Shaping a nanobody against the hydrolase TTHA1283

The starting design is a 124-residue nanobody modelled against a surface made mostly of loops on TTHA1283, a UPF0173 metal-dependent hydrolase from Thermus thermophilus. All structures and binding effects here come from computation, not measurement.

Target sequence: MVEVRYLGHSAVLLTDGKTRIVIDPFLTGNPMAALGVGEVQADLILVTHAHGDHFGDSVALSKKGGVVVSTFEIATYAEKHGAKSVPMNLGGTYRFEGGWLKWVPAWHSSSFPDGTYGGMPMGVVVELGGKRIYHAGDTALFSDMRLIGEMGLDLALLPIGDHFTMGPEDALKALELLRPKKVVPIHYNTFPPIRQDGEAFAQRAREKGVEGHALKPGEVLRLD

Starting nanobody: QWQLVESGGGLVQAGGSLRLSCTASGRNLRIFDMGWYRQTAGNEREWVAYIFRSGAALYADSVKGRFTISRDNAKNTVYLQMNSLKPEDTAVYYCAAYPYYEDDDGVRMMLLSWGQGTPVTVSS

Backbone model:
Amino acid sequence: MVEVRYLGHSAVLLTDGKTRIVIDPFLTGNPMAALGVGEVQADLILVTHAHGDHFGDSVALSKKGGVVVSTFEIATYAEKHGAKSVPMNLGGTYRFEGGWLKWVPAWHSSSFPDGTYGGMPMGVVVELGGKRIYHAGDTALFSDMRLIGEMGLDLALLPIGDHFTMGPEDALKALELLRPKKVVPIHYNTFPPIRQDGEAFAQRAREKGVEGHALKPGEVLRLD
Amino acid sequence: QWQLVESGGGLVQAGGSLRLSCTASGRNLRIFDMGWYRQTAGNEREWVAYIFRSGAALYADSVKGRFTISRDNAKNTVYLQMNSLKPEDTAVYYCAAYPYYEDDDGVRMMLLSWGQGTPVTVSS
Repeated sequence: MVEVRYLGHSAVLLTDGKTRIVIDPFLTGNPMAALGVGEVQADLILVTHAHGDHFGDSVALSKKGGVVVSTFEIATYAEKHGAKSVPMNLGGTYRFEGGWLKWVPAWHSSSFPDGTYGGMPMGVVVELGGKRIYHAGDTALFSDMRLIGEMGLDLALLPIGDHFTMGPEDALKALELLRPKKVVPIHYNTFPPIRQDGEAFAQRAREKGVEGHALKPGEVLRLD
Repeated sequence: QWQLVESGGGLVQAGGSLRLSCTASGRNLRIFDMGWYRQTAGNEREWVAYIFRSGAALYADSVKGRFTISRDNAKNTVYLQMNSLKPEDTAVYYCAAYPYYEDDDGVRMMLLSWGQGTPVTVSS
């Protein structure tokens, strides 16, 4: 059994009761954030790419005991600022007690706000508690999502904001490639250019045979 | 320290017009995207309009065609021209800025900073 807590924007907290994983922890300054840095404890801090609305509070969380896992470039940047890290890259798998995570492609860009190169943008597949969870990060629709779907996904977390990422129509098409049991829309409504109707997306996903959940910040989805 | 100050609100008859202003001190608005929100008593703030640094604009459906957001970077000011006002436009209007800020942990995107608000009442 795995709990998936949506923290707002693209921030997600995963736990099987033993291991705690946060992905893209943009909390400070995020108007949708359900929790602040002081309220989050994570063993692993996964960062899909270097943009500020994803890298977020990664260093602060690492100073509280978590380990940043990301591209070589993001991990090295985080270490320079006092984090502990495991540098990786696209296609790599990191095994930990209770599961693994694997970095997969995303079609986006990745630089820190100061222009420092952040490596290639990525999505991540996490196996935890026997469940496989895909966090797409920020991405366009792309055909090799079929290869990601062949891994057997219990949950996909997909950006639907349009403008900077795929929008709802492309995300619905991504479901045909990914074929997850469940989908949660992310990366929408945080600011005006990415406003979308999350429940409408979730309903359309259900019509395609995928259990759609438009979570409010702070809500938990259980994977049994 | 920087501040956003809204002005130009007031009482207006339905069908009338108002122009709201939002002036910044302490920071140059040229490098930020900006927006307007509004709030009625007991409700969450509702997005109204957004303007990119380039001057391109987005609008909520409820105001499209009636409201125009613009910026004058030389005056460090963002405007909301509100035409064909309706009683349902009655609200406190807030200017918002989407700045980035830097702290010891690196550069972060700070998506919203608010002004104090300016009340608008549209009488029927």

Numbering runs sequentially along each chain, not by an antibody scheme. The binder's framework residue W47, CDR2 residues Y50, F52 and L58, and CDR3 residue Y98 gather around the target loop from F191 to R195. Further along CDR3, Y100 and V107 lean on target P113, and M109 lies against target D53 and F191. Binder D105 and R108 form salt bridges with target K63 and D57, respectively. Each step makes substitutions in the template, meaning the best binder so far.

1. Y100D, R108Y, M109K and L112I alter CDR3, where Y100 touches target P113, R108 meets T28 and D57, M109 meets D53 and F191, and L112 has no steady partner. The set is expected to enhance affinity and becomes the template. The pose shifts: K109 takes over the salt bridge to target D57, Y108 rests on P113 and D114, I112 reaches P31 and F191, and D100 stays on P113. The gain may come from keeping a charge pair while adding nonpolar contact, though no substitution can be singled out.

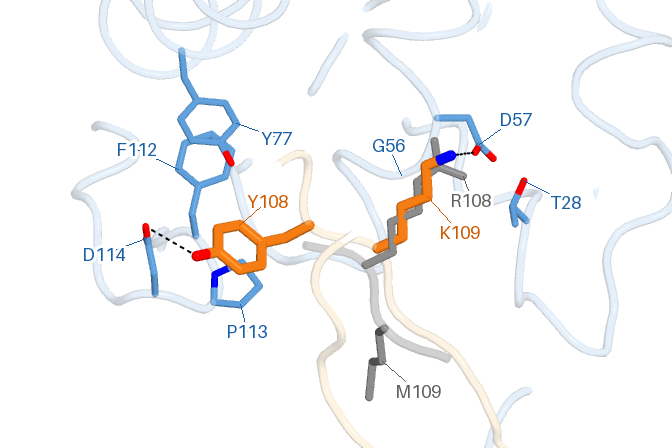
R108Y and M109K near target T28, D57, P113 and D114, with old side chains gray, new ones orange and target residues blue. Dashes in these pictures mark polar contacts in a single prediction; the discussion ignores those that don't recur across predictions.

2. This step combines L58I, K109M, M110L and L111F. K109 pairs with target D57 and M110 sits among F26, G52, D53 and F191, while L58 and L111 only graze the target. The changes are predicted to impair binding severely, so the template stays. No reliable pose emerges, but methionine cannot form the salt bridge, which is one plausible cause.

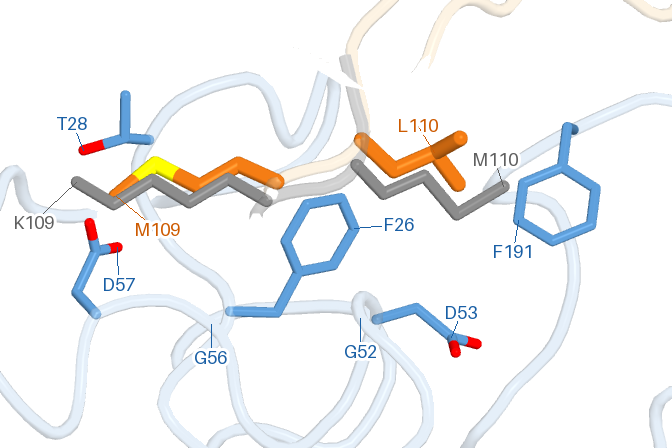
M110L and K109M with target F26, G52, D53, D57 and F191.

3. P99G replaces a proline with no steady target contact, and M110F replaces the methionine among target F26, G52, D53 and F191. The pair is predicted to improve binding and is carried forward. F110 meets target F26, G52 and F191, binder L58 regains target P193, and Y108 gains a backbone hydrogen bond to target Y77. A phenyl ring may suit the aromatic neighbours, or glycine may let CDR3 settle more comfortably.

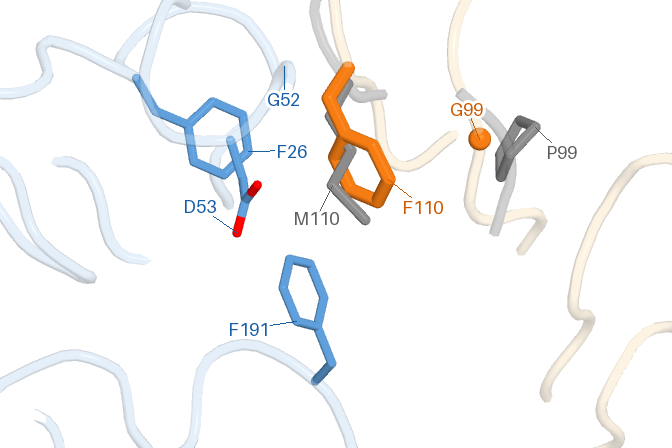
M110F and P99G with target F26, G52, D53 and F191.

4. L58Y, Y98R, K109R and F110V all change contact residues: L58 touches target P193, Y98 covers F191 and P192, K109 pairs with D57, and F110 meets F26, G52 and F191. Affinity is expected to fall sharply, and the set is dropped. The binder cannot be placed with confidence, so the removal of aromatic rings from largely nonpolar sites is only a possible explanation.

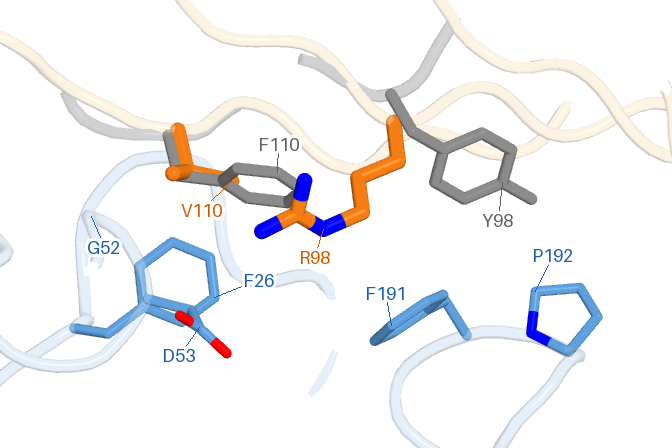
F110V and Y98R with target F26, G52, F191 and P192.

5. N28T and R30S lie in CDR1, where neither original residue holds a steady contact. The prediction is that they probably impair binding, and the template is retained. The new residues also stay clear of the target, while binder L111 slides from target T28 to G29. These contacts do not explain the result.

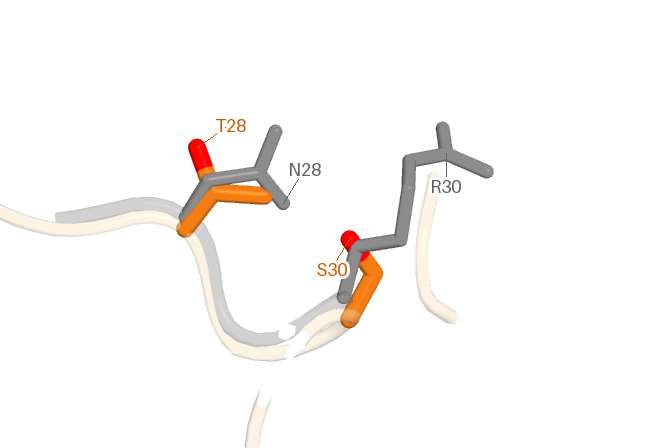
N28T and R30S, with no target residue close enough to draw.

6. Y108F removes the hydroxyl from the ring on target P113 and D114, and F110N puts an amide in place of the ring beside F26, G52 and F191. Together they are expected to reduce affinity and are not kept. F108 preserves the tyrosine's contacts, including the backbone hydrogen bond to target Y77, whereas N110 trades F191 for D53. This suggests, without isolating it, that a small polar residue suits position 110 less well.

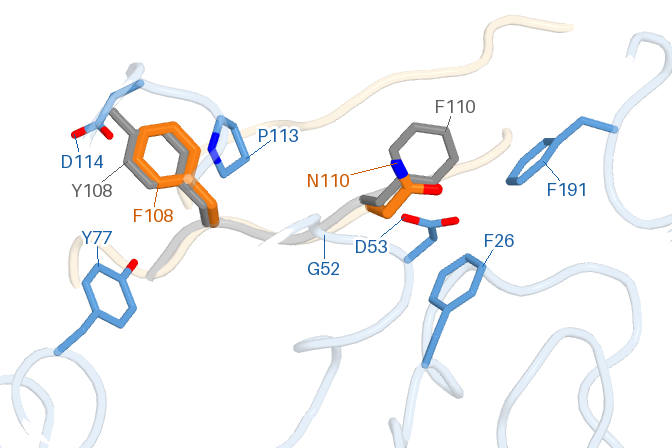
F110N and Y108F with target F26, Y77, P113, D114 and F191.

7. Y98M, V107W, L111H and I112M come together. In the template, Y98 covers target F191 and P192, V107 touches H81, L111 touches T28, and I112 meets G29, P31 and F191. Binding is predicted to be greatly impaired, leaving the template unchanged. W107 spreads onto target F55 and V59, but M98 barely reaches its site and M112 loses F191. The salt bridge to target D57 and the hydrogen bond to Y77 also vanish, so the wider tryptophan contact apparently cannot offset the losses.

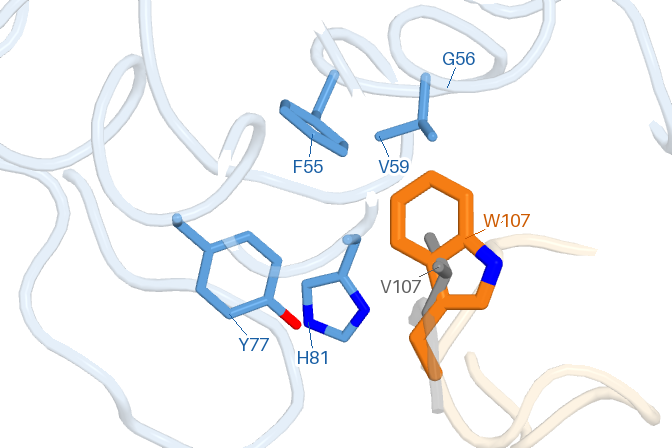
V107W with target F55, V59, Y77 and H81.

8. Y108R and I112L replace the tyrosine at target Y77, P113 and D114 and the isoleucine on P31 and F191, whose backbone bonds to that of target G29. A large reduction in affinity is expected, and both are discarded. R108 loses the hydrogen bond to target Y77, and L112 keeps only P31. Side-chain shape may help position the CDR3 backbone, so even moving a branch point could matter.

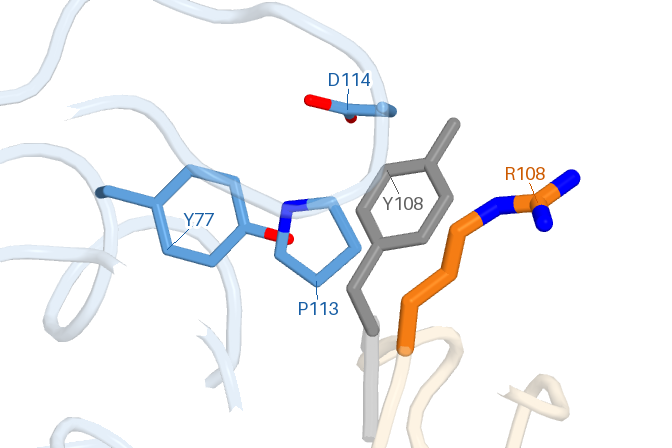
Y108R with target Y77, P113 and D114.

9. Y98I and Y108R exchange the tyrosine on target F191 and P192 and the one at Y77, P113 and D114. They are predicted to impair binding heavily and are set aside. Here R108 keeps the backbone bond to target Y77 but leaves D114, and I98 has no steady contact. Isoleucine is probably too short to cover what the ring at position 98 covers.

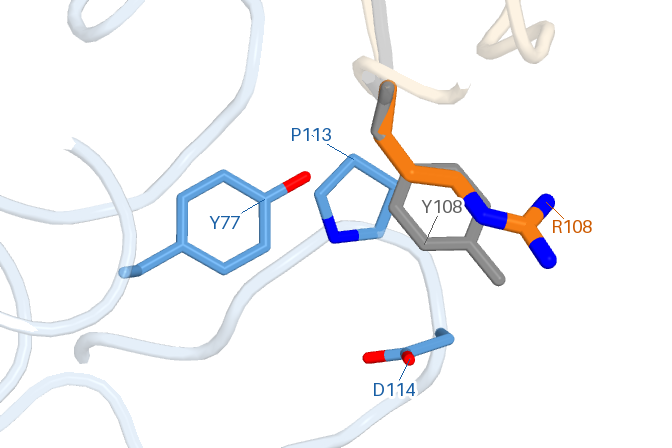
Y108R beside target Y77, P113 and D114.

10. The substitutions are G99A, Y108R, F110M and I112L. G99 has no steady partner, Y108 lies at target Y77, P113 and D114, and F110 and I112 share F191 while touching F26 and P31, respectively. The combination is expected to reduce affinity greatly, so the template stands. R108 retains the tyrosine's partners, but neither M110 nor L112 holds target F191. Uncovering that ring may contribute, as may lost flexibility at position 99.

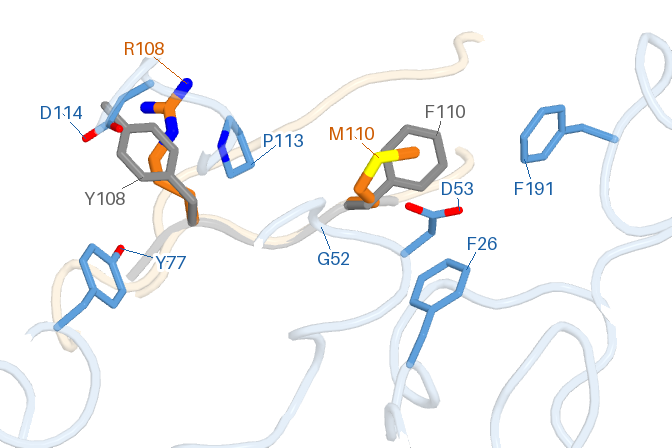
F110M and Y108R with target F26, Y77, P113, D114 and F191.

11. F110L shrinks the residue among target F26, G52 and F191, and I112G removes the side chain on P31 and F191. The predicted impairment of binding is large, and neither is kept. L110 loses target G52, G112 merely brushes G29, and the backbone hydrogen bonds to target G29 and Y77 disappear. With less bulk and more freedom, this stretch of CDR3 probably sits less securely.

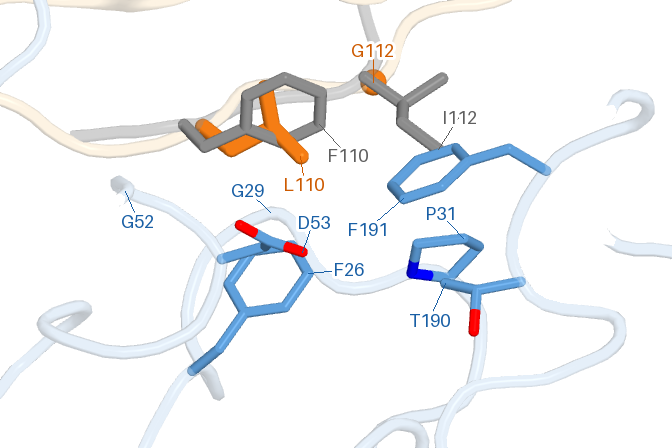
F110L and I112G with target F26, G29, P31, G52 and F191.

12. R30S changes a CDR1 residue without a steady contact, and L58I changes the CDR2 leucine on target P193. This pair is expected to enhance affinity slightly and gives the new template. S30 remains off the target and I58 stays on P193, while binder Y108 now also packs against target Y77 and L111 leaves T28. A subtle reseating is possible, but the contacts offer no clear cause.

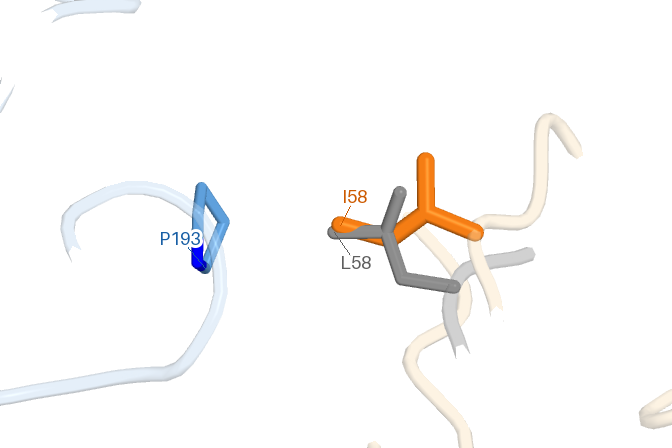
L58I beside target P193.

13. V107T adds polarity beside target H81, and Y108G removes a tyrosine that now lies against Y77, P113 and D114, with hydrogen bonds to Y77 and D114. These are predicted to impair binding severely and are dropped. T107 adds contact with target F55 and Y77, but G108 only skims the surface, and binder D103 comes close to target D57. Loss of the ring and repulsion between the acids are both likely costs.

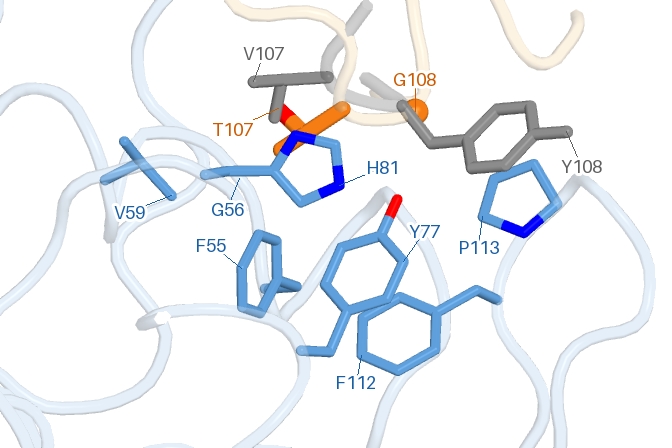
Y108G and V107T with target F55, Y77, H81 and P113.

14. I58W, Y98V, K109N and I112N span the interface. I58 touches target P193, Y98 covers F191 and P192, K109 pairs with D57, and I112 meets F26, G29 and P31. Affinity is expected to be much reduced, and the template is unchanged. Without a dependable pose the cause is uncertain, although the set gives up a charge, a tyrosine ring and a branched nonpolar side chain at once.

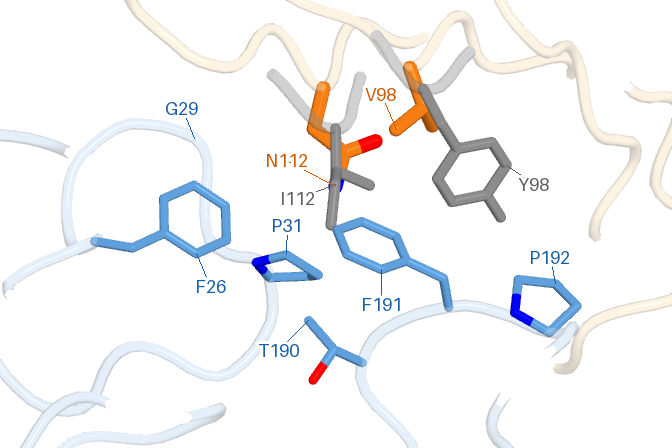
I112N and Y98V with target F26, G29, P31, F191 and P192.

15. D100T, K109M, F110M and I112L fall within CDR3. Beforehand, D100 rests on target P113, K109 pairs with D57, F110 meets F26, G52 and D53, and I112 meets F26, G29 and P31. The set is predicted to impair binding greatly and is not adopted. No trustworthy placement is found, as in every step that replaces K109. That hints at an anchoring role for the lysine, though it is never changed alone.

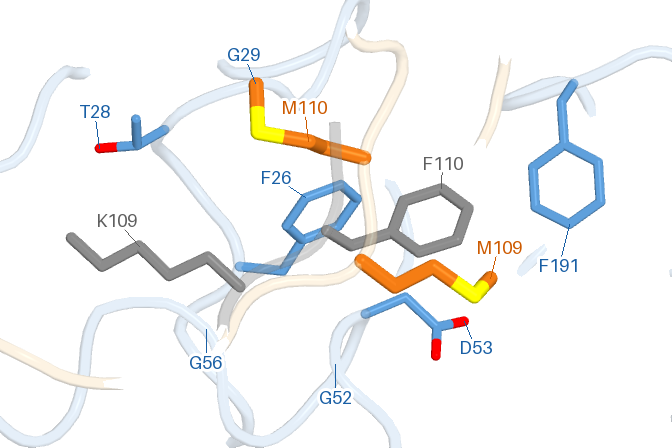
F110M and K109M with target F26, T28, G52, D53 and F191.

16. L111Q and I112S put polar residues where L111 grazes target G29 and I112 rests on F26 and P31, its backbone bonded to G29. They are expected to reduce affinity, so the template holds. Q111 remains marginal, while S112 keeps target P31 and the backbone bond, adds a hydrogen bond to G29, and loses F26. The added polar contact seems not to repay the lost nonpolar packing.

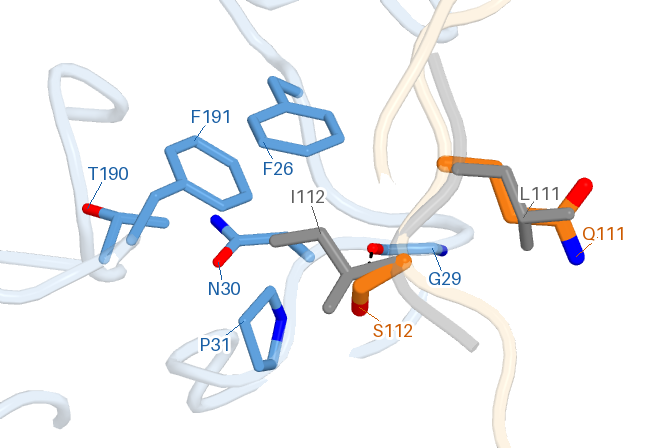
I112S and L111Q with target F26, G29 and P31.

17. Y108R and F110L replace the ring at target Y77, P113 and D114 and the ring at F26, G52 and D53. Binding is predicted to be strongly impaired, and the pair is discarded. R108 keeps only target P113, L110 touches F26 and F191, and binder I112 loses its backbone bond to target G29. The rings probably help to seat their neighbours as well as making contacts of their own.

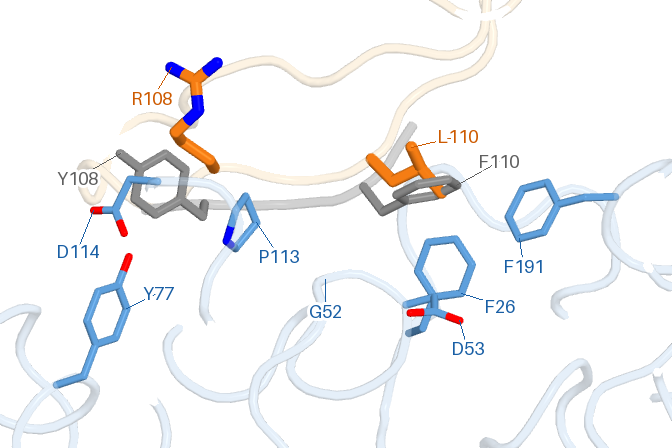
F110L and Y108R with target F26, Y77, P113, D114 and F191.

The best design overall is the template from step 12, carrying R30S, L58I, P99G, Y100D, R108Y, M109K, M110F and L112I. It is predicted to bind far better than the starting design, with moderate confidence in the modelled interface.

Final nanobody: QWQLVESGGGLVQAGGSLRLSCTASGRNLSIFDMGWYRQTAGNEREWVAYIFRSGAAIYADSVKGRFTISRDNAKNTVYLQMNSLKPEDTAVYYCAAYGDYEDDDGVYKFLISWGQGTPVTVSS

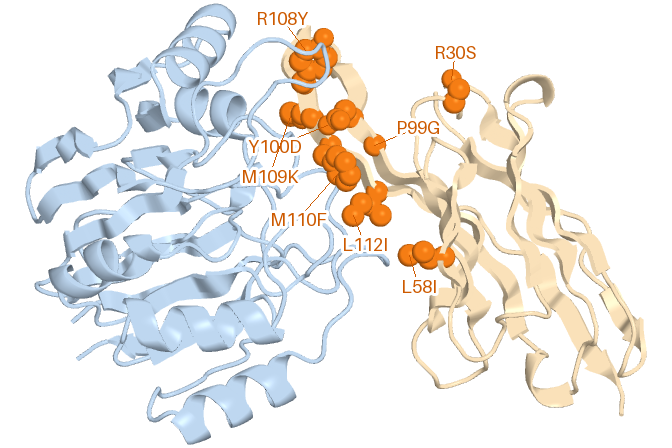
The whole final complex, with the target pale blue, the binder pale orange and side chains that differ from the start as orange spheres.

The predictions favor a binder that covers the target's loop from F191 to R195 with aromatic and nonpolar side chains. Binder Y37, W47, Y50, F52, I58 and Y98 do this, although only positions 58 and 98 are varied. Tyrosine is favored at 98, where methionine and isoleucine lose contact, and either isoleucine or leucine serves at 58.

Further along CDR3, they favor tyrosine at 108 against target Y77, P113 and D114, lysine at 109 opposite target D57, and phenylalanine at 110 beside target F26, G52 and D53. At 112 they favor isoleucine, which rests on target F26 and P31 while its backbone bonds to G29. Glycine at 99 may help this segment settle.

The predictions argue against replacing K109, exchanging the rings at 98, 108 or 110 for smaller or more flexible side chains, and reshaping I112, even to leucine. Because the substitutions always come in groups, these preferences are inferred from recurring patterns. Across them, a new contact elsewhere is seldom expected to make up for disturbing these central positions.